# Reshaping a minibinder against an NTF2 family protein

The starting design is an 86-residue helical minibinder, and its target is a nuclear transport factor 2 family protein from unclassified Dysgonomonas.

Target: MNTTIKNTIEQLENQLLDAMLHADVETLDKLIHPDLLFNSAMGQTVTKEIDLQSYSSGLMKVHNISATNQQINIIGDTAVVAVTIDMNGEYGVQPISGKVRFLRVWKQFNNNWQIIAGSSVMI

Starting binder: QAEELIKAAKKVIKEVKKSGGKATQDQMKELIKIAVKLEKMIKKIKEDSDDDDDEDKKELKELEKVLKIVLKILARQGFFNFSIDQ

Here is the predicted structure of the unmutated complex.
């Protein structure tokens, strides 16, 4: 049971990165809970609306994104993911890049999983 | 039209700088809208402009300057699933 759930979360994490890479706002909207609170590595709390607006506006452009050192703990209807993300892209004409250690929380609602919280640190 | 957008952008930029560079959710929404409008306006001027139109060159330079500041502020807020490093 936990192995099947772990595989589901791994696939959802891959879908998340692929959606970011292609600016797939429809998929991002499905994966992110409306009440998400996320603390960026810069100490700013970002909500779902702001995150989606960055993609839907065309400002956020991800060129490369990859995940390493992923750890997944299944705790009932909650999955806690720790992962290192390496990314390059642009925000408008401003280059962005970084290697960031994320902690992400997924929660199961009926038969679907959504991201409800997260935080990141620069490494 | 350009003058009004630049004025709106500079107002929000000033507010964010007074807050130590941290934008509120409402300021981020406003800056995203401003950035999109600035990019559209810059693109239109570049497409329609004659090479020797000095007024267009001056206007373009100001628009690009303001846009760069807006984008740097937004990028520094850090977004879902990444952070900024220069």
């Amino acid at each position: 049971m936990n192995t099947t759930i772990k595989n589901t979360i791994e696939q959802l994490e891959n879908q998340l990165l692929d959606a970011m890479l292609h600016a797939d706002v429809e998929t991002l909207d499905k994966l992110i809970h409306p009440d998400l609170l996320f603390n960026s590595a810069m100490g700013q709390t970002v909500t779902k609306e702001i995150d989606l607006q960055s993609y839907s506006s065309g400002l956020m452009k991800v060129h490369n994104i990859s995940a390493t050192n992923q750890q997944i703990n299944i705790i009932g209807d909650t999955a806690v993911v720790a992962v290192t993300i390496d990314m390059n892209g642009e925000y408008g004409v401003q280059p962005i890049s970084g290697k960031v250690r994320f902690l992400r929380v997924w929660k199961q609602f009926n038969n679907n999983w959504q991201i409800i919280a997260g935080s990141s640190v620069m490494i | 039209q350009a003058e009004e957008l630049i004025k709106a952008a500079k107002k929000v930029i000033k507010e964010v700088k007074k807050s130590g560079g941290k934008a509120t959710q409402d300021q981020m929404k406003e800056l995203i809208k401003i950035a999109v409008k600035l990019e559209k306006m810059i693109k239109k001027i570049k497409e329609d402009s004659d090479d020797d139109d000095d007024e267009d060159k001056k206007e373009l330079k100001e628009l690009e300057k303001v846009l760069k500041i807006v984008l740097k502020i937004l990028a520094r807020q850090g977004f879902f699933n990444f952070s900024i490093d220069q």

The binder's helix 2 lies against target Ile50, Gln53 and Leu59, and its helix 3 against target Tyr91 to Gln94. Binder Lys29 forms a salt bridge with target Glu49, while the phenylalanine-rich tail reaches hydrophobic target side chains.

All structures and binding outcomes here are computed, not measured. Each round changes binder residues in the baseline, the best design so far.

## Round 1: phenylalanine 79 to tyrosine, aspartate 85 to leucine

Q: What do these tail changes do?

A: Computed binding goes down. Tyr79 keeps target Ser54 and Tyr91 but loses Ile50, and binder Met28 leaves target Gln44. Leu85 gains packing and a backbone hydrogen bond with target Pro95, apparently too little to compensate.

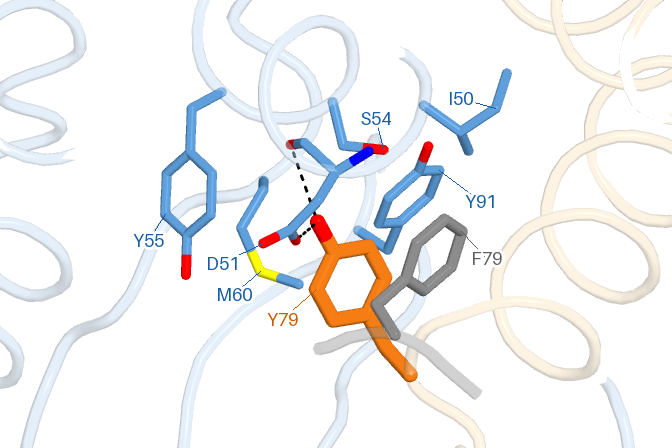
Phenylalanine 79 to tyrosine near target Ile50, Ser54 and Tyr91, with the old side chain gray, the new orange and target residues blue. Dashes in these pictures mark polar contacts in a single prediction; a bond that most other predictions lack is treated as absent in the text.

## Round 2: leucine 71 to serine, phenylalanine 82 to valine

Q: How do smaller residues fare in helix 3 and the tail?

A: The modelled interface improves, and this becomes the baseline. Ser71 gives up target Tyr91 but reaches Gln94 and hydrogen-bonds to the Val93 backbone, which leucine's side chain cannot do. Val82 moves from target Met87 to Ile96. Either change could be responsible.

Binder Phe79 now rests on target Met20, Phe38, Val46 and Asp51, and binder Phe80 on target Met20, Ile65, Ile85, Met87 and Phe102.

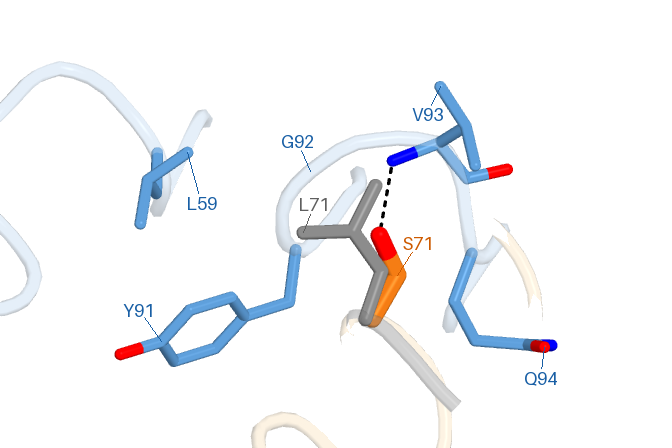
Leucine 71 to serine beside target Gly92, Val93 and Gln94.

## Round 3: glutamate 39 to isoleucine, phenylalanine 80 to methionine

Q: What comes of removing a charge and a ring?

A: Predicted affinity holds steady, so the baseline stays. Position 39 remains peripheral. Flexible Met80 keeps target Met20 and finds target Ile32, Phe38 and Asp51, seemingly an even trade.

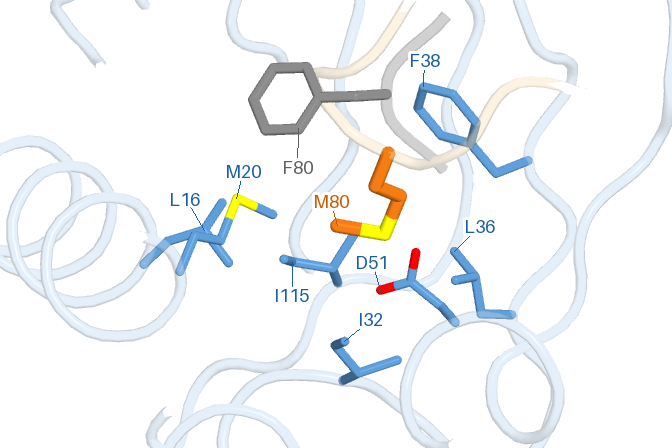
Phenylalanine 80 to methionine among target Met20, Ile32 and Phe38.

## Round 4: alanine 35 and valine 36 to tryptophan, leucine 74 to alanine

Q: What if helix 2 gains bulk and helix 3 loses some?

A: Predicted affinity decreases. The tryptophans reach target Ser57, but binder positions 32 and 36 lose target Leu59, and Ala74 only grazes target Tyr91. The lost hydrophobic packing may outweigh the gains.

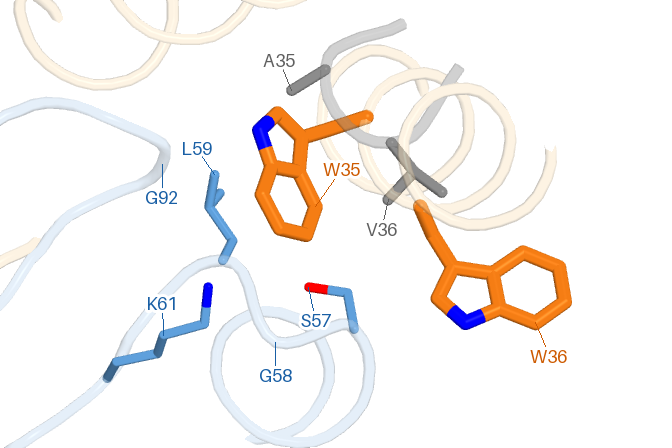
Alanine 35 and valine 36 to tryptophan near target Ser57 and Leu59.

## Round 5: leucine 67 to isoleucine, glutamine 77 to asparagine, asparagine 81 to arginine

Q: How does the design respond?

A: Computed binding is about level, and the baseline stands. Ile67 still meets target Val93. The shorter Asn77 loses a hydrogen bond to target Gln44, and Arg81 keeps target Met122 but drops Ser40 and Ala41, suggesting those lost contacts are dispensable.

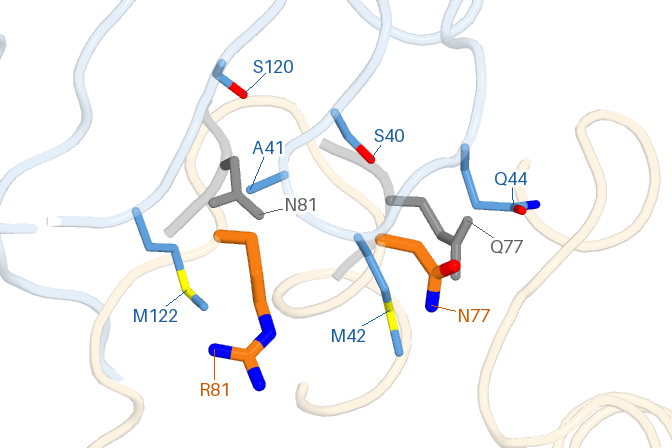
Asparagine 81 to arginine and glutamine 77 to asparagine near target Gln44 and Met122.

## Round 6: isoleucine 32 to methionine, phenylalanine 79 to valine, phenylalanine 80 to methionine

Q: What happens when both tail rings go?

A: The modelled interface is no better or worse, leaving the baseline in place. The binder shifts: Met32 adds target Ile50, Val79 moves to target Met60 and Tyr91, and Met80 covers target Phe38 and Val46, perhaps standing in for Phe79.

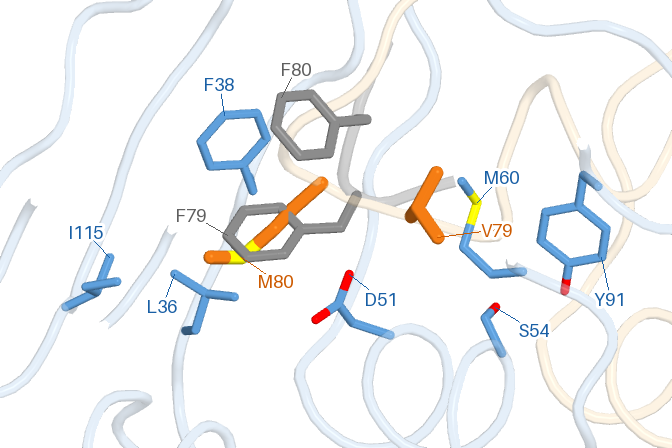
Phenylalanine 80 to methionine and phenylalanine 79 to valine near target Phe38 and Tyr91, with the old binder overlaid on the new pose.

## Round 7: lysine 29 to isoleucine, asparagine 81 to serine, serine 83 to tyrosine

Q: What follows from changing these polar positions?

A: Predicted affinity hardly moves, and nothing is carried forward. Ile29 loses the salt bridge to target Glu49 but keeps Ile50. Ser81 makes no lasting contact, while Tyr83 leans on target Met122. The salt bridge seems nonessential.

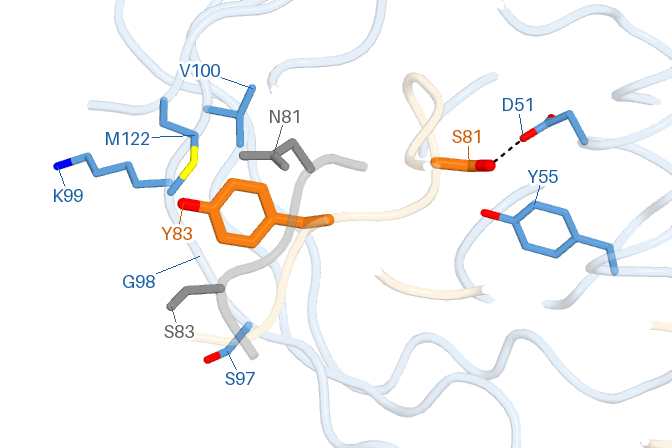
Asparagine 81 to serine and serine 83 to tyrosine near target Ser97 and Met122, with the old binder overlaid on the new pose.

## Round 8: phenylalanine 79 to valine, phenylalanine 80 to methionine

Q: How does this pair behave alone?

A: Computed binding is essentially unchanged, so the baseline remains. Val79 meets target Tyr55, Met60 and Tyr91, and Met80 meets target Ile32, Phe38 and Ile115. The similar result in round 6 suggests that binder Met32 matters little.

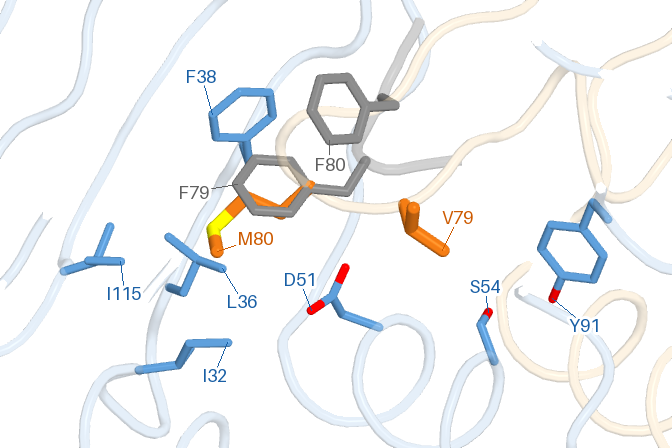
Phenylalanine 80 to methionine and phenylalanine 79 to valine near target Ile32, Phe38 and Tyr91, with the old binder overlaid on the new pose.

## Round 9: alanine 35 to leucine, glutamine 77 to arginine

Q: What do longer side chains do in the helices?

A: The modelled interface deteriorates. Leu35 keeps target Leu59 and adds Tyr91. Arg77 trades the hydrogen bond to target Gln44 for a backbone one to Ser40. These contacts do not explain the decline.

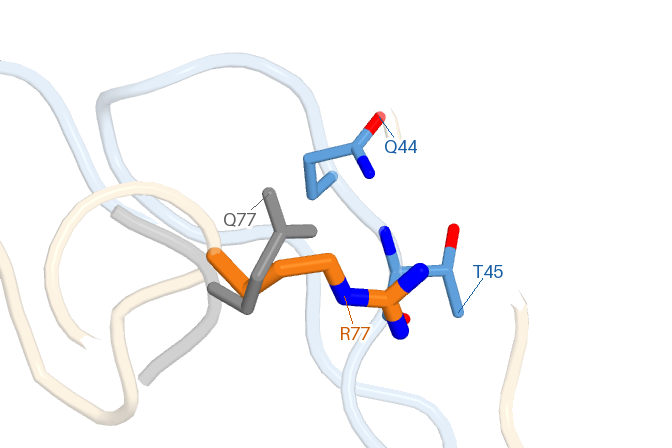
Glutamine 77 to arginine beside target Gln44 and Thr45.

## Round 10: glutamate 39 to leucine, serine 71 to glycine, alanine 75 to isoleucine

Q: How does a less polar surface fare?

A: Predicted affinity decreases sharply. Leu39 stays peripheral and Ile75 adds target Tyr91 and Ile96, but Gly71 loses its hold on target Gly92 to Gln94, and the binder shifts. Glycine lacks serine's hydroxyl and tends to destabilize helices, so it may contribute.

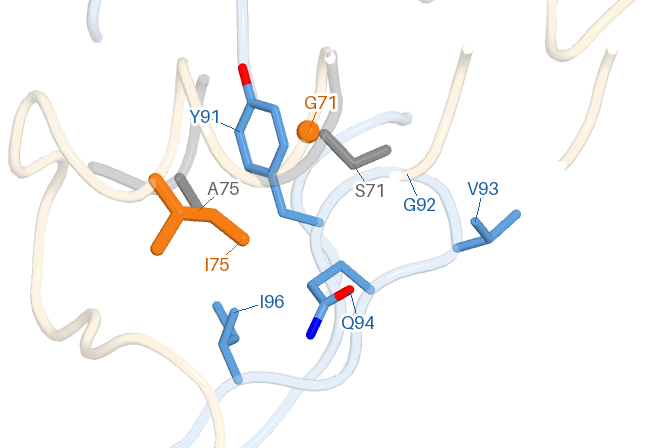
Alanine 75 to isoleucine and serine 71 to glycine along target Tyr91 to Ile96.

## Round 11: alanine 35 to proline, serine 71 to aspartate, phenylalanine 80 to leucine

Q: What does this combination do?

A: Computed binding goes down steeply. Pro35 still touches target Leu59, and Asp71 keeps the hydrogen bond to target Val93 but loses Gln94. Leu80 moves toward target Phe38 as the binder repositions. Proline may distort helix 2, where Ile32 loses target Leu59.

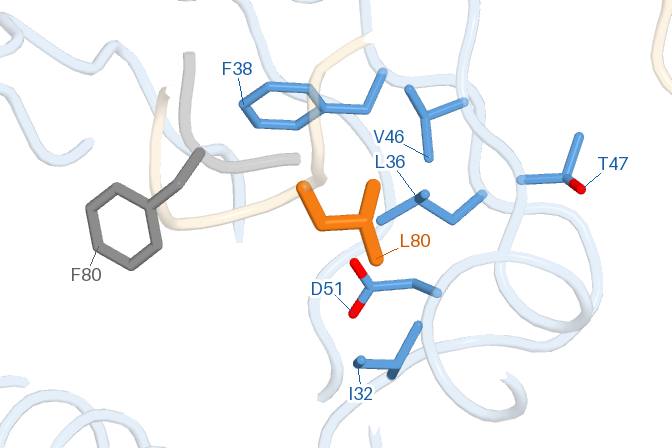
Phenylalanine 80 to leucine near target Leu36, Phe38 and Asp51, with the old binder overlaid on the new pose.

## Round 12: arginine 76 and phenylalanine 79 to histidine

Q: How do histidines sit where helix 3 meets the tail?

A: Predicted affinity is much the same, and the baseline is kept. Like arginine, His76 only brushes target Met42. His79 exchanges phenylalanine's partners for target Tyr91, so this position seems adaptable.

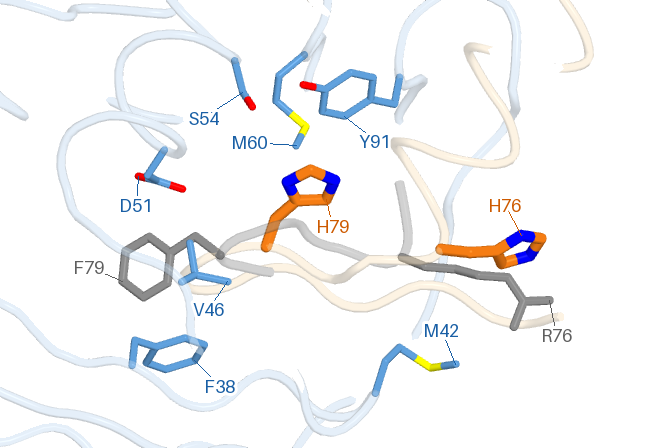
Phenylalanine 79 and arginine 76 to histidine near target Met42 and Tyr91.

## Round 13: phenylalanine 80 to tryptophan, asparagine 81 to arginine

Q: What does a bulkier tail do?

A: Computed binding stays level, with no new baseline. Trp80 keeps target Ile85, Met87 and Phe102, swapping Met20 and Ile65 for Ile96 and Val100. Arg81 hydrogen-bonds to the backbone of target Ser97 and Ile123. The extra bulk apparently fits without helping.

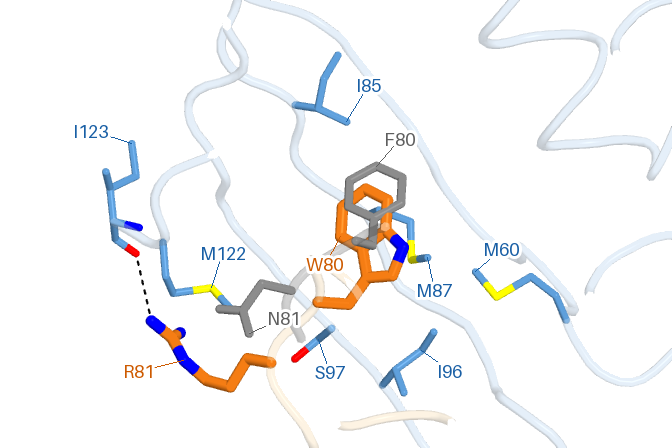
Phenylalanine 80 to tryptophan and asparagine 81 to arginine near target Met87 and Ile123, with the old binder overlaid on the new pose.

## Round 14: isoleucine 32 to leucine, leucine 74 to glutamate

Q: How do an isomer and a new charge fare in the helices?

A: The modelled interface deteriorates badly. Leu32 keeps target Gln53 and Leu59. Glu74 still lies on target Tyr91 and adds a hydrogen bond to it, but binder Phe80 loses target Ile85 and Met87. Partly burying a charge may cost more than the bond repays.

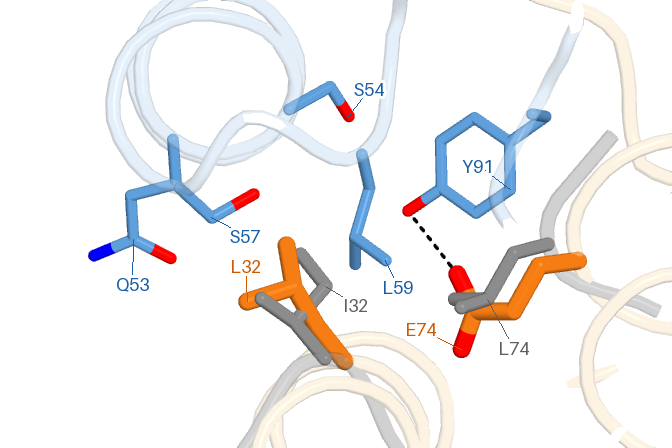
Isoleucine 32 to leucine and leucine 74 to glutamate near target Leu59 and Tyr91.

## Round 15: lysine 22 to isoleucine, isoleucine 32 to valine, phenylalanine 79 to leucine

Q: What do these branched side chains bring?

A: Predicted affinity decreases. Ile22 stays marginal and Val32 keeps its partners. Leu79 merely skims target Val46, and binder Val82 loses target Ile96. Unlike valine or histidine at 79, leucine finds no replacement packing, which may matter.

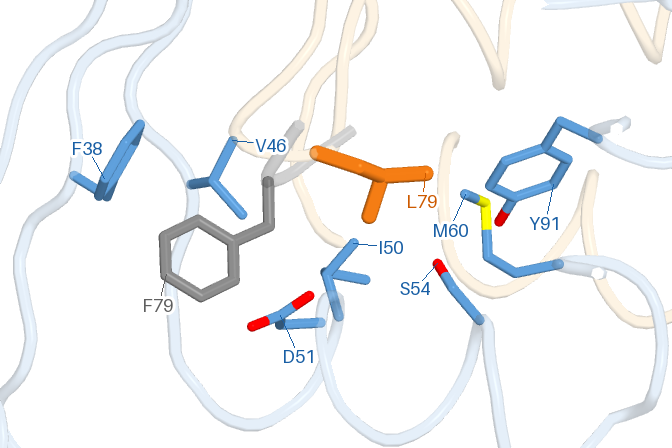
Phenylalanine 79 to leucine near target Phe38, Val46 and Asp51.

## Round 16: alanine 35 to tryptophan, valine 36 to arginine, glutamate 39 to glutamine

Q: What happens when this face of helix 2 is rebuilt?

A: Computed binding goes down a long way. Trp35 spreads over target Gly58, Leu59 and Gly92, Arg36 leaves target Leu59 for Ser57, and Gln39 has no stable partner. Binder Gln25 also loses its hydrogen bond to target Thr47, so the bulk may unsettle the helix's fit.

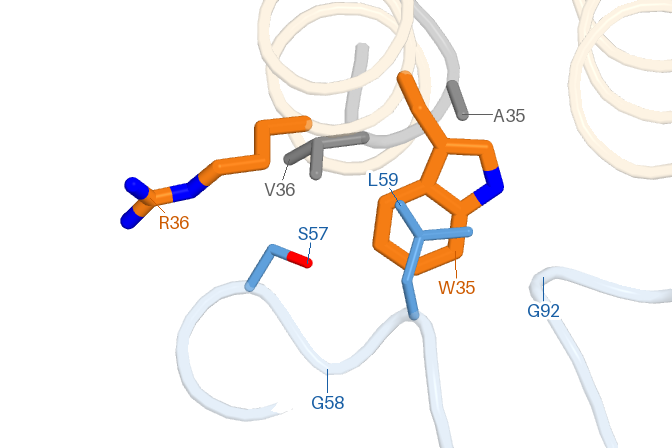
Alanine 35 to tryptophan and valine 36 to arginine near target Ser57 and Leu59.

## Round 17: glutamine 77 to asparagine, glycine 78 to alanine, phenylalanine 80 to methionine

Q: What do these changes around the start of the tail do?

A: Predicted affinity increases, making this the baseline. Asn77 loosens from target Gln44, and Met80 keeps target Met20 and Phe102. Ala78 sets a methyl group against target Tyr91 and may stiffen the loop. Asn77 and Met80 each appeared in neutral rounds, which points toward Ala78, though it is never tried alone.

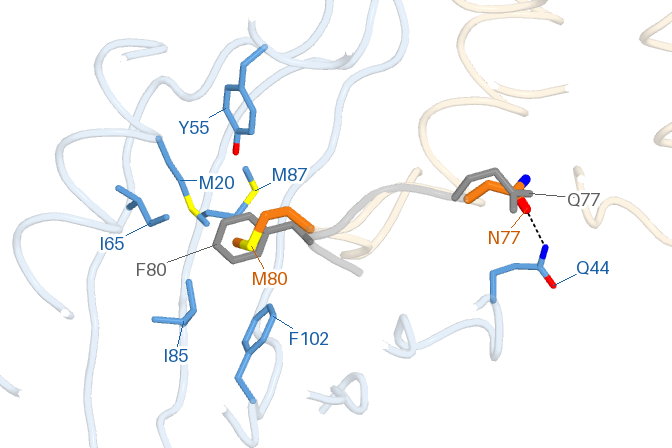
Phenylalanine 80 to methionine and glutamine 77 to asparagine near target Met20, Gln44 and Phe102.

## The resulting design

The best design comes from round 17 and carries Ser71, Asn77, Ala78, Met80 and Val82. Its modelled interface is confidently predicted and far better than the starting one.

Final binder: QAEELIKAAKKVIKEVKKSGGKATQDQMKELIKIAVKLEKMIKKIKEDSDDDDDEDKKELKELEKVLKIVSKILARNAFMNVSIDQ

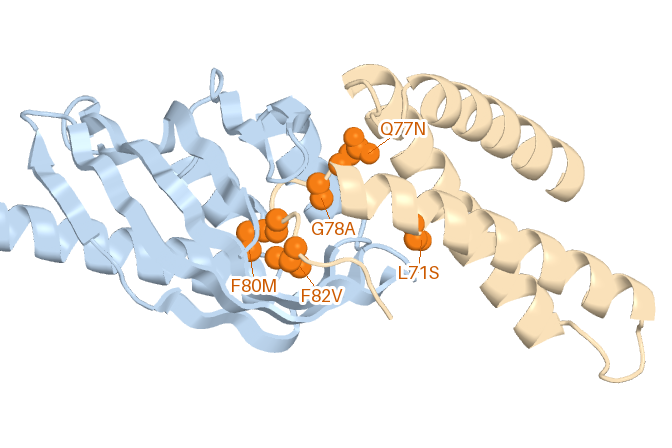
The final complex, with the target pale blue, the binder pale orange and side chains that differ from the start as orange spheres.

## What this target wants from a binder

The predictions favor compact hydrophobic residues against target Leu59, namely binder Ile32, Ala35 and Val36. Along target Tyr91 to Gln94, they favor Ser71 for its hydrogen bond, with nonpolar Leu74 and Ala78 on the tyrosine. Binder Ala23 and Gln25 hydrogen-bond to target Gln44, Thr45 and Thr47.

In the tail, they favor hydrophobic Phe79, Met80 and Val82 against target Met20, Phe38, Phe102 and Ile96. Position 80 also tolerates phenylalanine or tryptophan, and 79 valine or histidine.

They disfavor bulk or proline at 35, large residues at 36, glycine or aspartate at 71, and alanine or glutamate at 74. Each was tried alongside other changes, so these cautions are inferences.